Nanobody substitutions against a CYTH domain-containing protein from Chloroflexota

A surface that mixes charged side chains with aromatic and aliphatic ones poses a difficult chemical problem: a binder must cover the nonpolar parts while compensating any charge that it cuts off from water. The site considered here, on a CYTH domain-containing protein from Chloroflexota, is such a surface, spread over helices, strands and loops.

The target sequence is: MAGQNEVELKLYVRDLDAVRQRLESAGAVLVSPRTYERNVRYDDKSRSLSRRGDVLRLREDSRWRLTYKAGKGAVRGSDAVSRYEAEVEVSDFDTMHDILGRLGLSPYMVYEKYRTTYQLDGVEVVLDEMPYGNFVEIEGEAEAIQQVRLRLGLGEATAYRGGYTDLFERVRRKLKLKFTDLTFANFEQIDVPQSAFD

The starting nanobody (VHH) is: EVQLLESGGGEVQPGGSLRLSCAASGFTFSRRSMSWYRQAPGKQREWVSEIWPLDWTLYAESVKGRFTISRDNAKNTLYLQMSSLRAEDTAVYYCAKRVNDPNDPLADHWGQGTLVTVKP

Here is the predicted structure of the unmutated complex.
């Protein structure tokens, strides 16, 4: 169903392979193998979407997908966040980009990652390799998210409420980086301490 | 059916400039993203720059401020203006166009390449 609220938890990890091993030992089902993604964020000249906390994104991986995400709300008693998301496949990246541009929406940021996706205990668990660090996201019902977090040994992992682009702005400021795209090439020679995300 | 032909490579001194061209045919040029890649001897091919419909541009950090991608839609020609060239820029340069196959969205058509040599 397009257009529903999603609850997710984002955890910083140092060792994704250890988490992958725990997922497999727990009998998690591999839904999608490690897949490269290139993501383009769009906004108008006034940054109206960003000011509302909204995201419009065109993603390129095994498919082309347009995603809208609304601003986040906290989940009571949890480090998880909730937000409206709608996503649709598109048949052509260049055509969708052209349509958005003619509607006054332009790219303002490109980011890359590798994502591996599992299903465990009714939640989705994704392993994200970002240019600046590694993260685990758990998406599903809030109570199930917490049980899976503990089952994966992530009870002490630091949770971040910000999206990857919010975290990128923190890293840019802390490390005084001049580039605006979150790409593996841009981070090739940069060591990012966890404190840079604070 | 898609054809891409690079030209404009050559030898140049450090700090010099070159303009590469890529003649394109077999698709609606103005509506497609185009890219430049390069491959130095003994190294993997690396992305350099990209231009999208409506002339949005992207650059690798290593070339930002020194290289400018552009195109002439009337001539179906992609350009890479290179300036402040360094020895590290020595490579075969390729233009590329995405195949736009939903089953393989990262697949590319490639040109034959043009050699740029920056003398030490």
């Amino acid at each position: 169903m397009a257009g529903q609220n999603e609850v997710e938890l984002k955890l910083y990890v140092r060792d994704l392979d250890a988490v992958r091993q725990r997922l497999e030992s727990a009998g998690a089902v591999l839904v999608s193998p490690r897949t490269y993604e290139r993501n383009v964020r769009y906004d108008d000249k006034s940054r109206s979407l960003s000011r509302r906390g909204d995201v419009l994104r065109l993603r390129e991986d095994s498919r082309w997908r347009l995603t809208y995400k609304a601003g986040k709300g906290a989940v009571r008693g949890s480090d998880a966040v909730s937000r409206y998301e709608a996503e649709v496949e598109v048949s052509d990246f260049d055509t969708m980009h052209d349509i958005l541009g003619r509607l006054g929406l332009s790219p303002y940021m490109v980011y890359e990652k590798y994502r591996t996706t599992y299903q465990l205990d009714g939640v989705e668990v994704v392993l994200d390799e970002m240019p600046y660090g590694n993260f685990v996201e758990i998406e599903g019902e809030a109570e199930a998210i917490q049980q899976v977090r503990l089952r994966l040994g992530l009870g002490e992992a630091t949770a971040y409420r910000g999206g990857y682009t919010d975290l990128f702005e923190r890293v840019r400021r802390k490390l005084k980086l001049k580039f605006t795209d979150l790409t593996f090439a841009n981070f090739e020679q940069i060591d990012v301490p966890q404190s840079a995300f604070d | 059916e898609v054809q891409l032909l690079e030209s404009g490579g050559g030898e140049v001194q450090p700090g010099g400039s070159l303009r590469l061209s890529c003649a394109a045919s077999g698709f609606t040029f103005s509506r497609r993203s185009m890219s430049w890649y390069r491959q130095a001897p003994g190294k993997q091919r690396e992305w350099v720059s990209e231009i999208w419909p409506l002339d949005w541009t992207l650059y690798a950090e290593s070339v930002k401020g020194r290289f400018t991608i552009s195109r002439d839609n009337a001539k179906n020609t992609l350009y890479l203006q290179m300036s402040s060239l360094r020895a590290e820029d020595t490579a075969v340069y390729y233009c590329a166009k995405r195949v736009n196959d939903p089953n393989d969205p990262l697949a590319d058509h490639w040109g034959q390449g043009t050699l740029v040599t920056v003398k030490p």

Residues are numbered sequentially along each chain, not by an antibody scheme. All structures and all changes in binding are computed predictions, and none has been checked by experiment. Each step makes a substitution in the baseline, the best nanobody so far, which is initially the starting design.

1. The substitution p.Glu50His, in CDR2, is predicted to weaken binding, so the baseline stands. The binder's Glu50 forms a salt bridge with Arg38 on a target strand, whereas histidine only grazes that arginine. Histidine is mostly uncharged at neutral pH, and the lost charge pairing probably explains the cost.

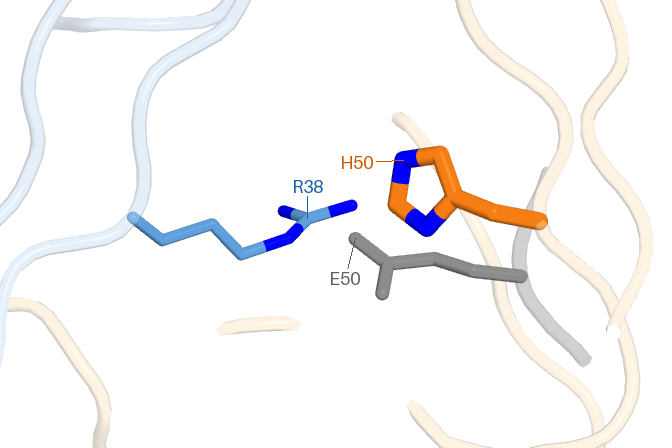
Position 50 with p.Glu50His and target Arg38, showing the old side chain in gray, the new one in orange and the target in blue. Throughout, dashed lines are the polar contacts of just the one model drawn; only those that persist from model to model count as bonds in the text.

2. In CDR1, p.Ser33Asn is predicted to weaken binding greatly and is dropped. The binder's Ser33 hydrogen-bonds to Asp94 on a target helix, in part through a backbone interaction. The variant cannot be placed reliably on the target, so a mismatch in hydrogen-bond geometry is only a possible explanation.

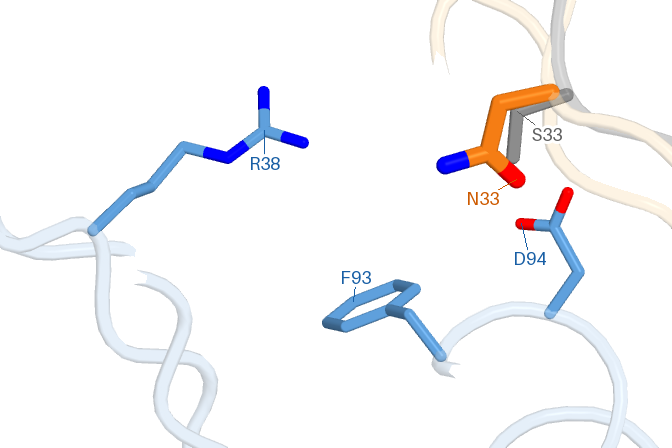
The p.Ser33Asn variant laid onto the baseline pose, with target Arg38, Phe93 and Asp94.

3. With p.Arg31Tyr, also in CDR1, predicted binding is much weaker, and arginine stays. The binder's Arg31 makes only marginal contact with target Asp94, yet the tyrosine variant has no dependable bound model. The contacts do not explain so large an effect.

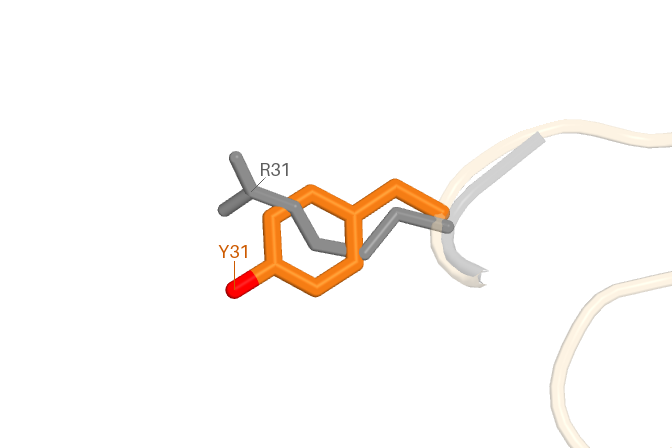
A close-up of p.Arg31Tyr, with no target residue near enough to draw.

4. The CDR2 substitution p.Leu54Ile is predicted to weaken binding sharply and is set aside. The binder's Leu54 rests on target Gly101, where the absence of a side chain exposes the helix backbone. How the variant docks is uncertain. Isoleucine matches leucine in size but branches closer to the backbone, which suggests a problem of shape.

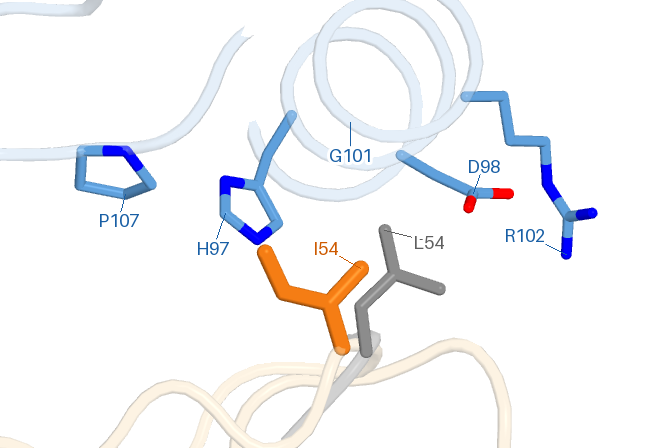
The p.Leu54Ile variant superposed on the baseline pose, with target His97, Asp98, Gly101, Arg102 and Pro107.

5. Back in CDR1, p.Ser33His leaves predicted binding about the same, and the baseline keeps serine. Histidine preserves the hydrogen bonding to target Asp94 and adds packing against that residue and target Phe93. Elsewhere, binder Pro105 gains contact with target Arg63, and binder Leu106 with target Asp61. Extra contacts need not bring a net gain, and since histidine fits, bulk alone is unlikely to explain the asparagine result.

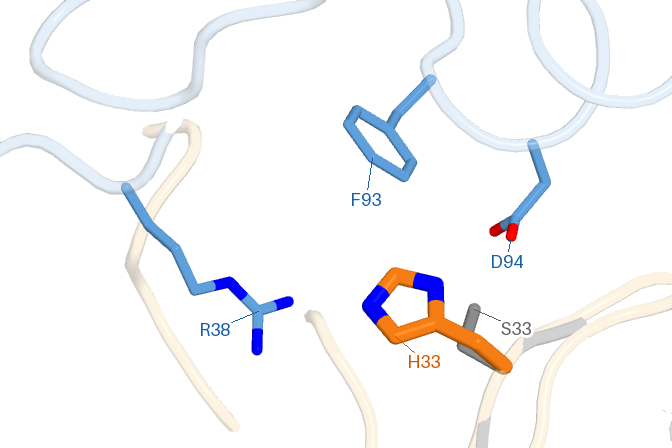
The substitution p.Ser33His beside target Arg38, Phe93 and Asp94.

6. For p.Trp56Val, in CDR2, the prediction is a large loss of binding, leaving the baseline unchanged. The binder's Trp56 lies against target His97, Ser106 and Pro107. No trustworthy pose emerges with valine, whose short side chain probably cannot span the surface that the indole ring covers.

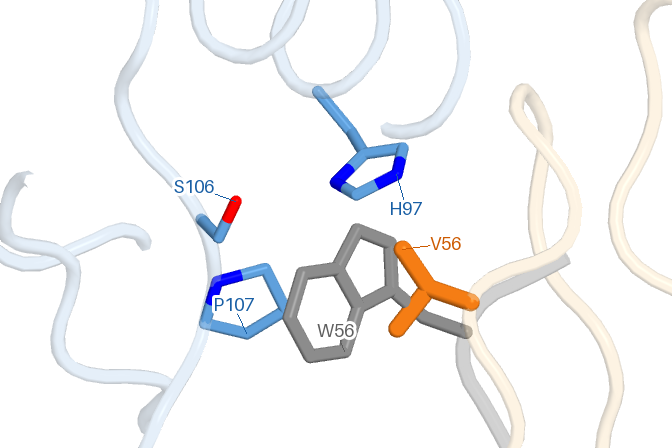
A view of p.Trp56Val with target His97, Ser106 and Pro107.

7. In CDR3, p.Leu106Phe is predicted to strengthen binding greatly, and this variant becomes the baseline. Phenylalanine keeps leucine's packing against target Tyr36 and Glu60 and also reaches target Asp61. Binder Arg98 gains a salt bridge to target Asp94 and contact with target Phe93, and binder Pro102 meets target Ser91, while binder Leu58 loses its packing against target Val110. The broad ring may fill the space better and help seat the whole CDR3 loop.

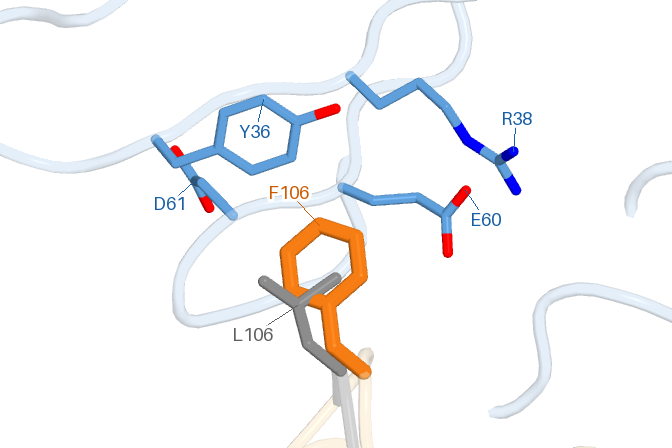
The substitution p.Leu106Phe among target Tyr36, Arg38, Glu60 and Asp61.

8. Applied to the new baseline, p.Trp52Met in CDR2 is predicted to weaken binding severely and is not kept. The binder's Trp52 covers target Val40, Phe93, His97 and Pro107, bridging strands and a helix. Methionine retains only the helix contacts, Phe93 and His97, so a slim, flexible chain appears to be a poor replacement for the wide ring.

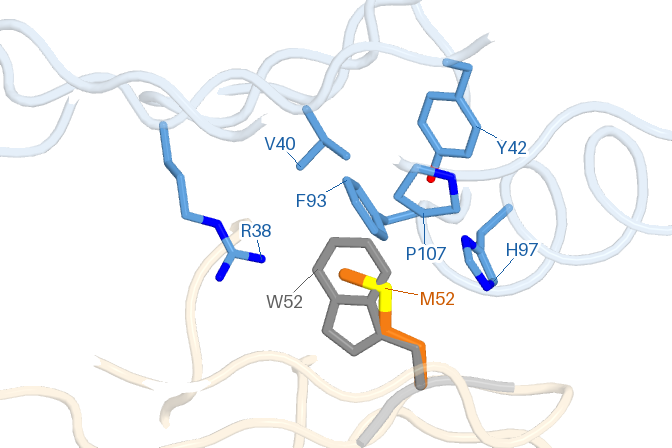
A close-up of p.Trp52Met with target Arg38, Val40, Tyr42, Phe93, His97 and Pro107.

9. With p.Glu50Phe in CDR2, binding is predicted to weaken, and glutamate remains. The ring lies against target Arg38 but cannot form the salt bridge. Binder Leu54 and Leu58 pick up target Arg102 and Val110, respectively, while binder Trp52 loses target Val40. Together with step 1, this suggests that the arginine is best met by a negative charge.

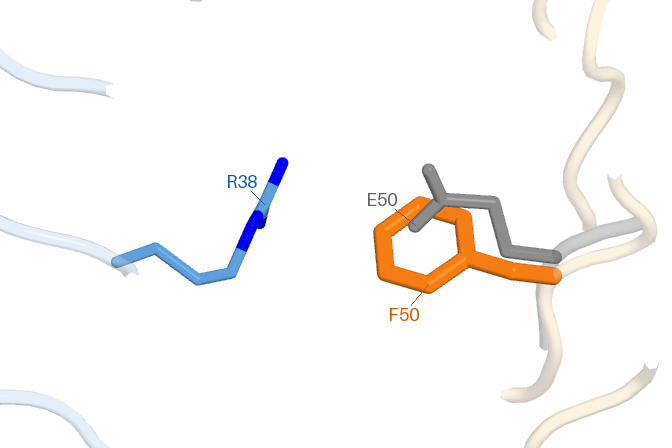
The substitution p.Glu50Phe next to target Arg38.

10. The CDR2 substitution p.Trp56Tyr is predicted to weaken binding greatly and is discarded. In this baseline the tryptophan touches target His97 and Pro107, whereas tyrosine reaches only Pro107. Binder Arg98 also loses its hold on target Phe93 and Asp94. As with valine, the indole's size and shape seem to be missed, perhaps because they help orient the nanobody.

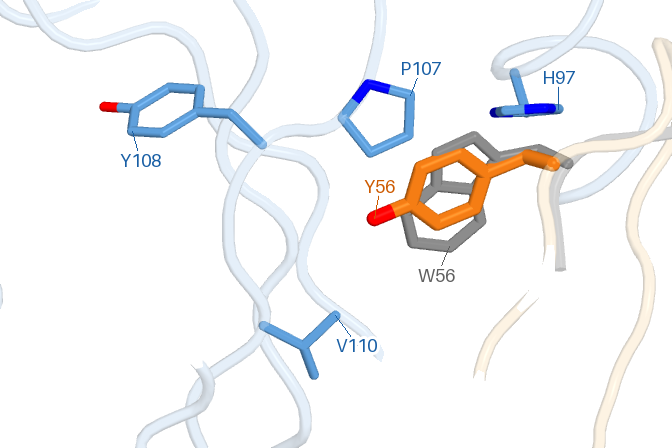
A view of p.Trp56Tyr with target His97, Pro107, Tyr108 and Val110.

11. Introducing p.Leu54Phe into CDR2 weakens predicted binding, so leucine is retained. Phenylalanine keeps the contact with target Gly101 and extends to target Asp98 and Arg102. Binder Arg32 and Leu58 also gain packing against target Asp94 and Val110, respectively. These additions do not account for the loss, although both replacements at this position are consistent with a preference for leucine's shape.

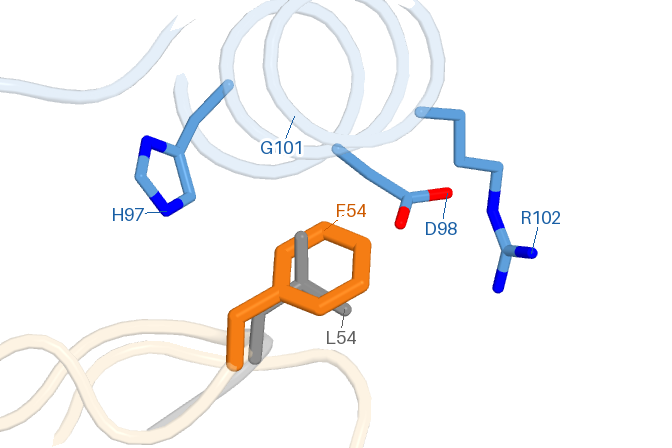
The substitution p.Leu54Phe alongside target His97, Asp98, Gly101 and Arg102.

12. For p.Trp52Tyr, again in CDR2, binding is predicted to be far weaker, and the baseline holds. Tyrosine stays against target Phe93 and His97 and adds a hydrogen bond to target Arg38, but gives up target Val40 and Pro107. New packing of binder Arg32 against target Asp94, and of binder Leu54 against target Arg102, does not compensate. Methionine loses the same strand contacts, which points to the value of covering the whole patch.

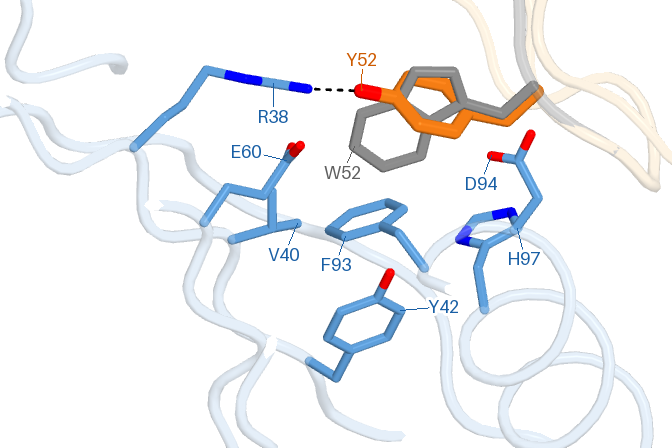
A close-up of p.Trp52Tyr with target Arg38, Val40, Tyr42, Glu60, Phe93, Asp94 and His97.

13. In CDR3, p.Arg98Ser is predicted to weaken binding sharply and is not carried forward. The binder's Arg98 forms salt bridges with target Glu60 and Asp94 and leans on target Phe93, although it sits near the like charge of target Arg38. The serine variant's position on the target is unresolved. Losing the salt bridges and packing presumably outweighs any relief from repulsion.

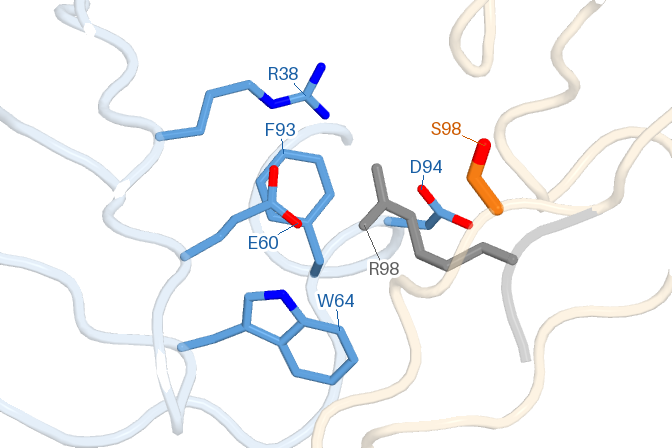
The p.Arg98Ser variant laid onto the baseline pose, with target Arg38, Glu60, Trp64, Phe93 and Asp94.

14. At the same position, p.Arg98Met brings a large predicted loss of binding, and arginine stays. This variant also lacks a reliable pose. Methionine offers much of arginine's length but cannot pair with target Glu60 or Asp94, so both replacements suggest that the charged tip matters.

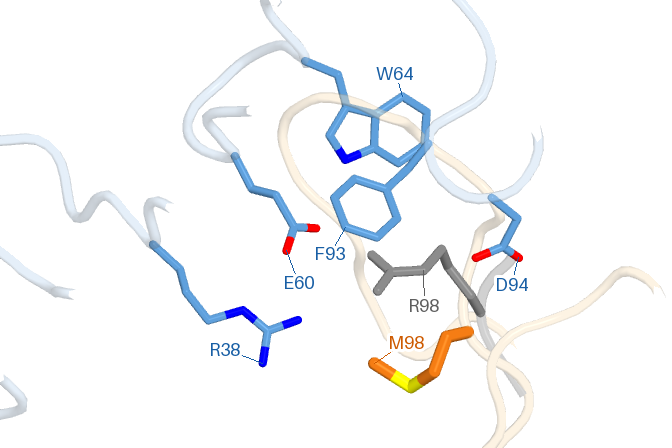
The p.Arg98Met variant superposed on the baseline pose, with target Arg38, Glu60, Trp64, Phe93 and Asp94.

15. The CDR3 substitution p.Asp108Arg is predicted to strengthen binding and joins p.Leu106Phe in the baseline. The aspartate has no persistent target contact, and the arginine comes within range of target Arg38, a like charge, so direct contacts do not explain the gain. The effect may be indirect: binder Trp56 regains target Ser106, and Glu61 in the binder's framework now rests against target Phe179.

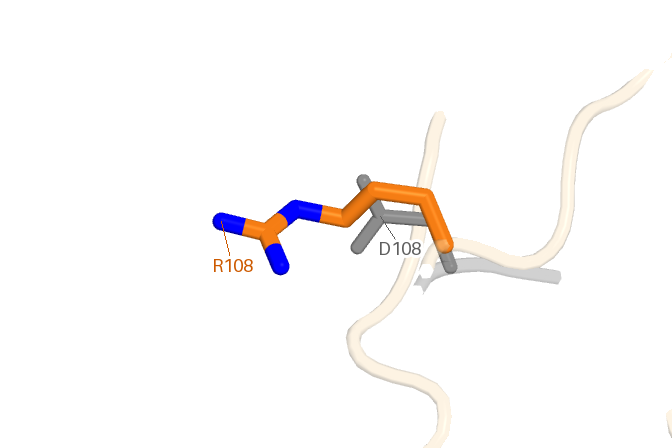
A view of p.Asp108Arg, with no target residue close enough to be drawn.

16. With p.Leu58Asn, in CDR2, binding is predicted to strengthen, and the substitution is kept. Leucine only brushes target Val110, whereas asparagine hydrogen-bonds to Asp181 in a target loop. Binder Trp56 loses contact with target His97 and Ser106, and binder Arg98 is no longer close to target Arg38. The new hydrogen bond, possibly helped by reduced repulsion, appears to outweigh the lost packing.

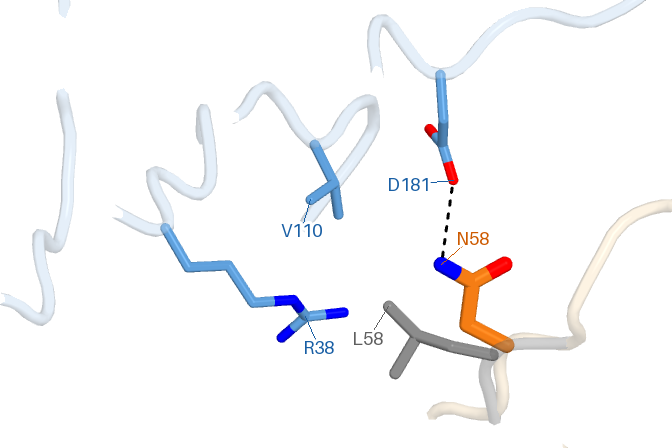
The substitution p.Leu58Asn with target Arg38, Val110 and Asp181.

The best design overall carries p.Leu58Asn/p.Leu106Phe/p.Asp108Arg. It is predicted to bind far more strongly than the start, and its interface is modelled with confidence.

Its sequence is: EVQLLESGGGEVQPGGSLRLSCAASGFTFSRRSMSWYRQAPGKQREWVSEIWPLDWTNYAESVKGRFTISRDNAKNTLYLQMSSLRAEDTAVYYCAKRVNDPNDPFARHWGQGTLVTVKP

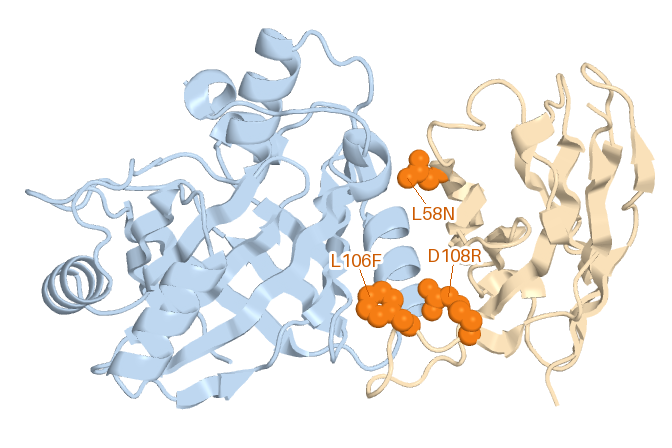
The whole final complex, with the target in pale blue, the binder in pale orange and the side chains that differ from the start as orange spheres.

Against this target, the predictions favor broad aromatic side chains combined with well-placed charges. Binder Trp52 covers target Val40, Phe93, His97 and Pro107, binder Trp56 adjoins that proline, and binder Phe106 lies across target Tyr36, Arg38, Glu60 and Asp61. Binder Glu50 supplies the acid for target Arg38, while binder Arg98 supplies a long, positive side chain for target Glu60 and Asp94.

Around this core, the predictions favor leucine at binder position 54 against target Gly101, asparagine at 58 to hydrogen-bond with target Asp181, and serine or histidine at 33 to do so with target Asp94. They also prefer arginine at binder positions 31 and 108, for reasons the contacts leave open. They argue against shrinking either interface tryptophan, removing the charge at binder position 50 or 98, placing asparagine at 33, or exchanging Leu54 for isoleucine or phenylalanine. Neither chemical similarity nor added contact guarantees that predicted binding is preserved.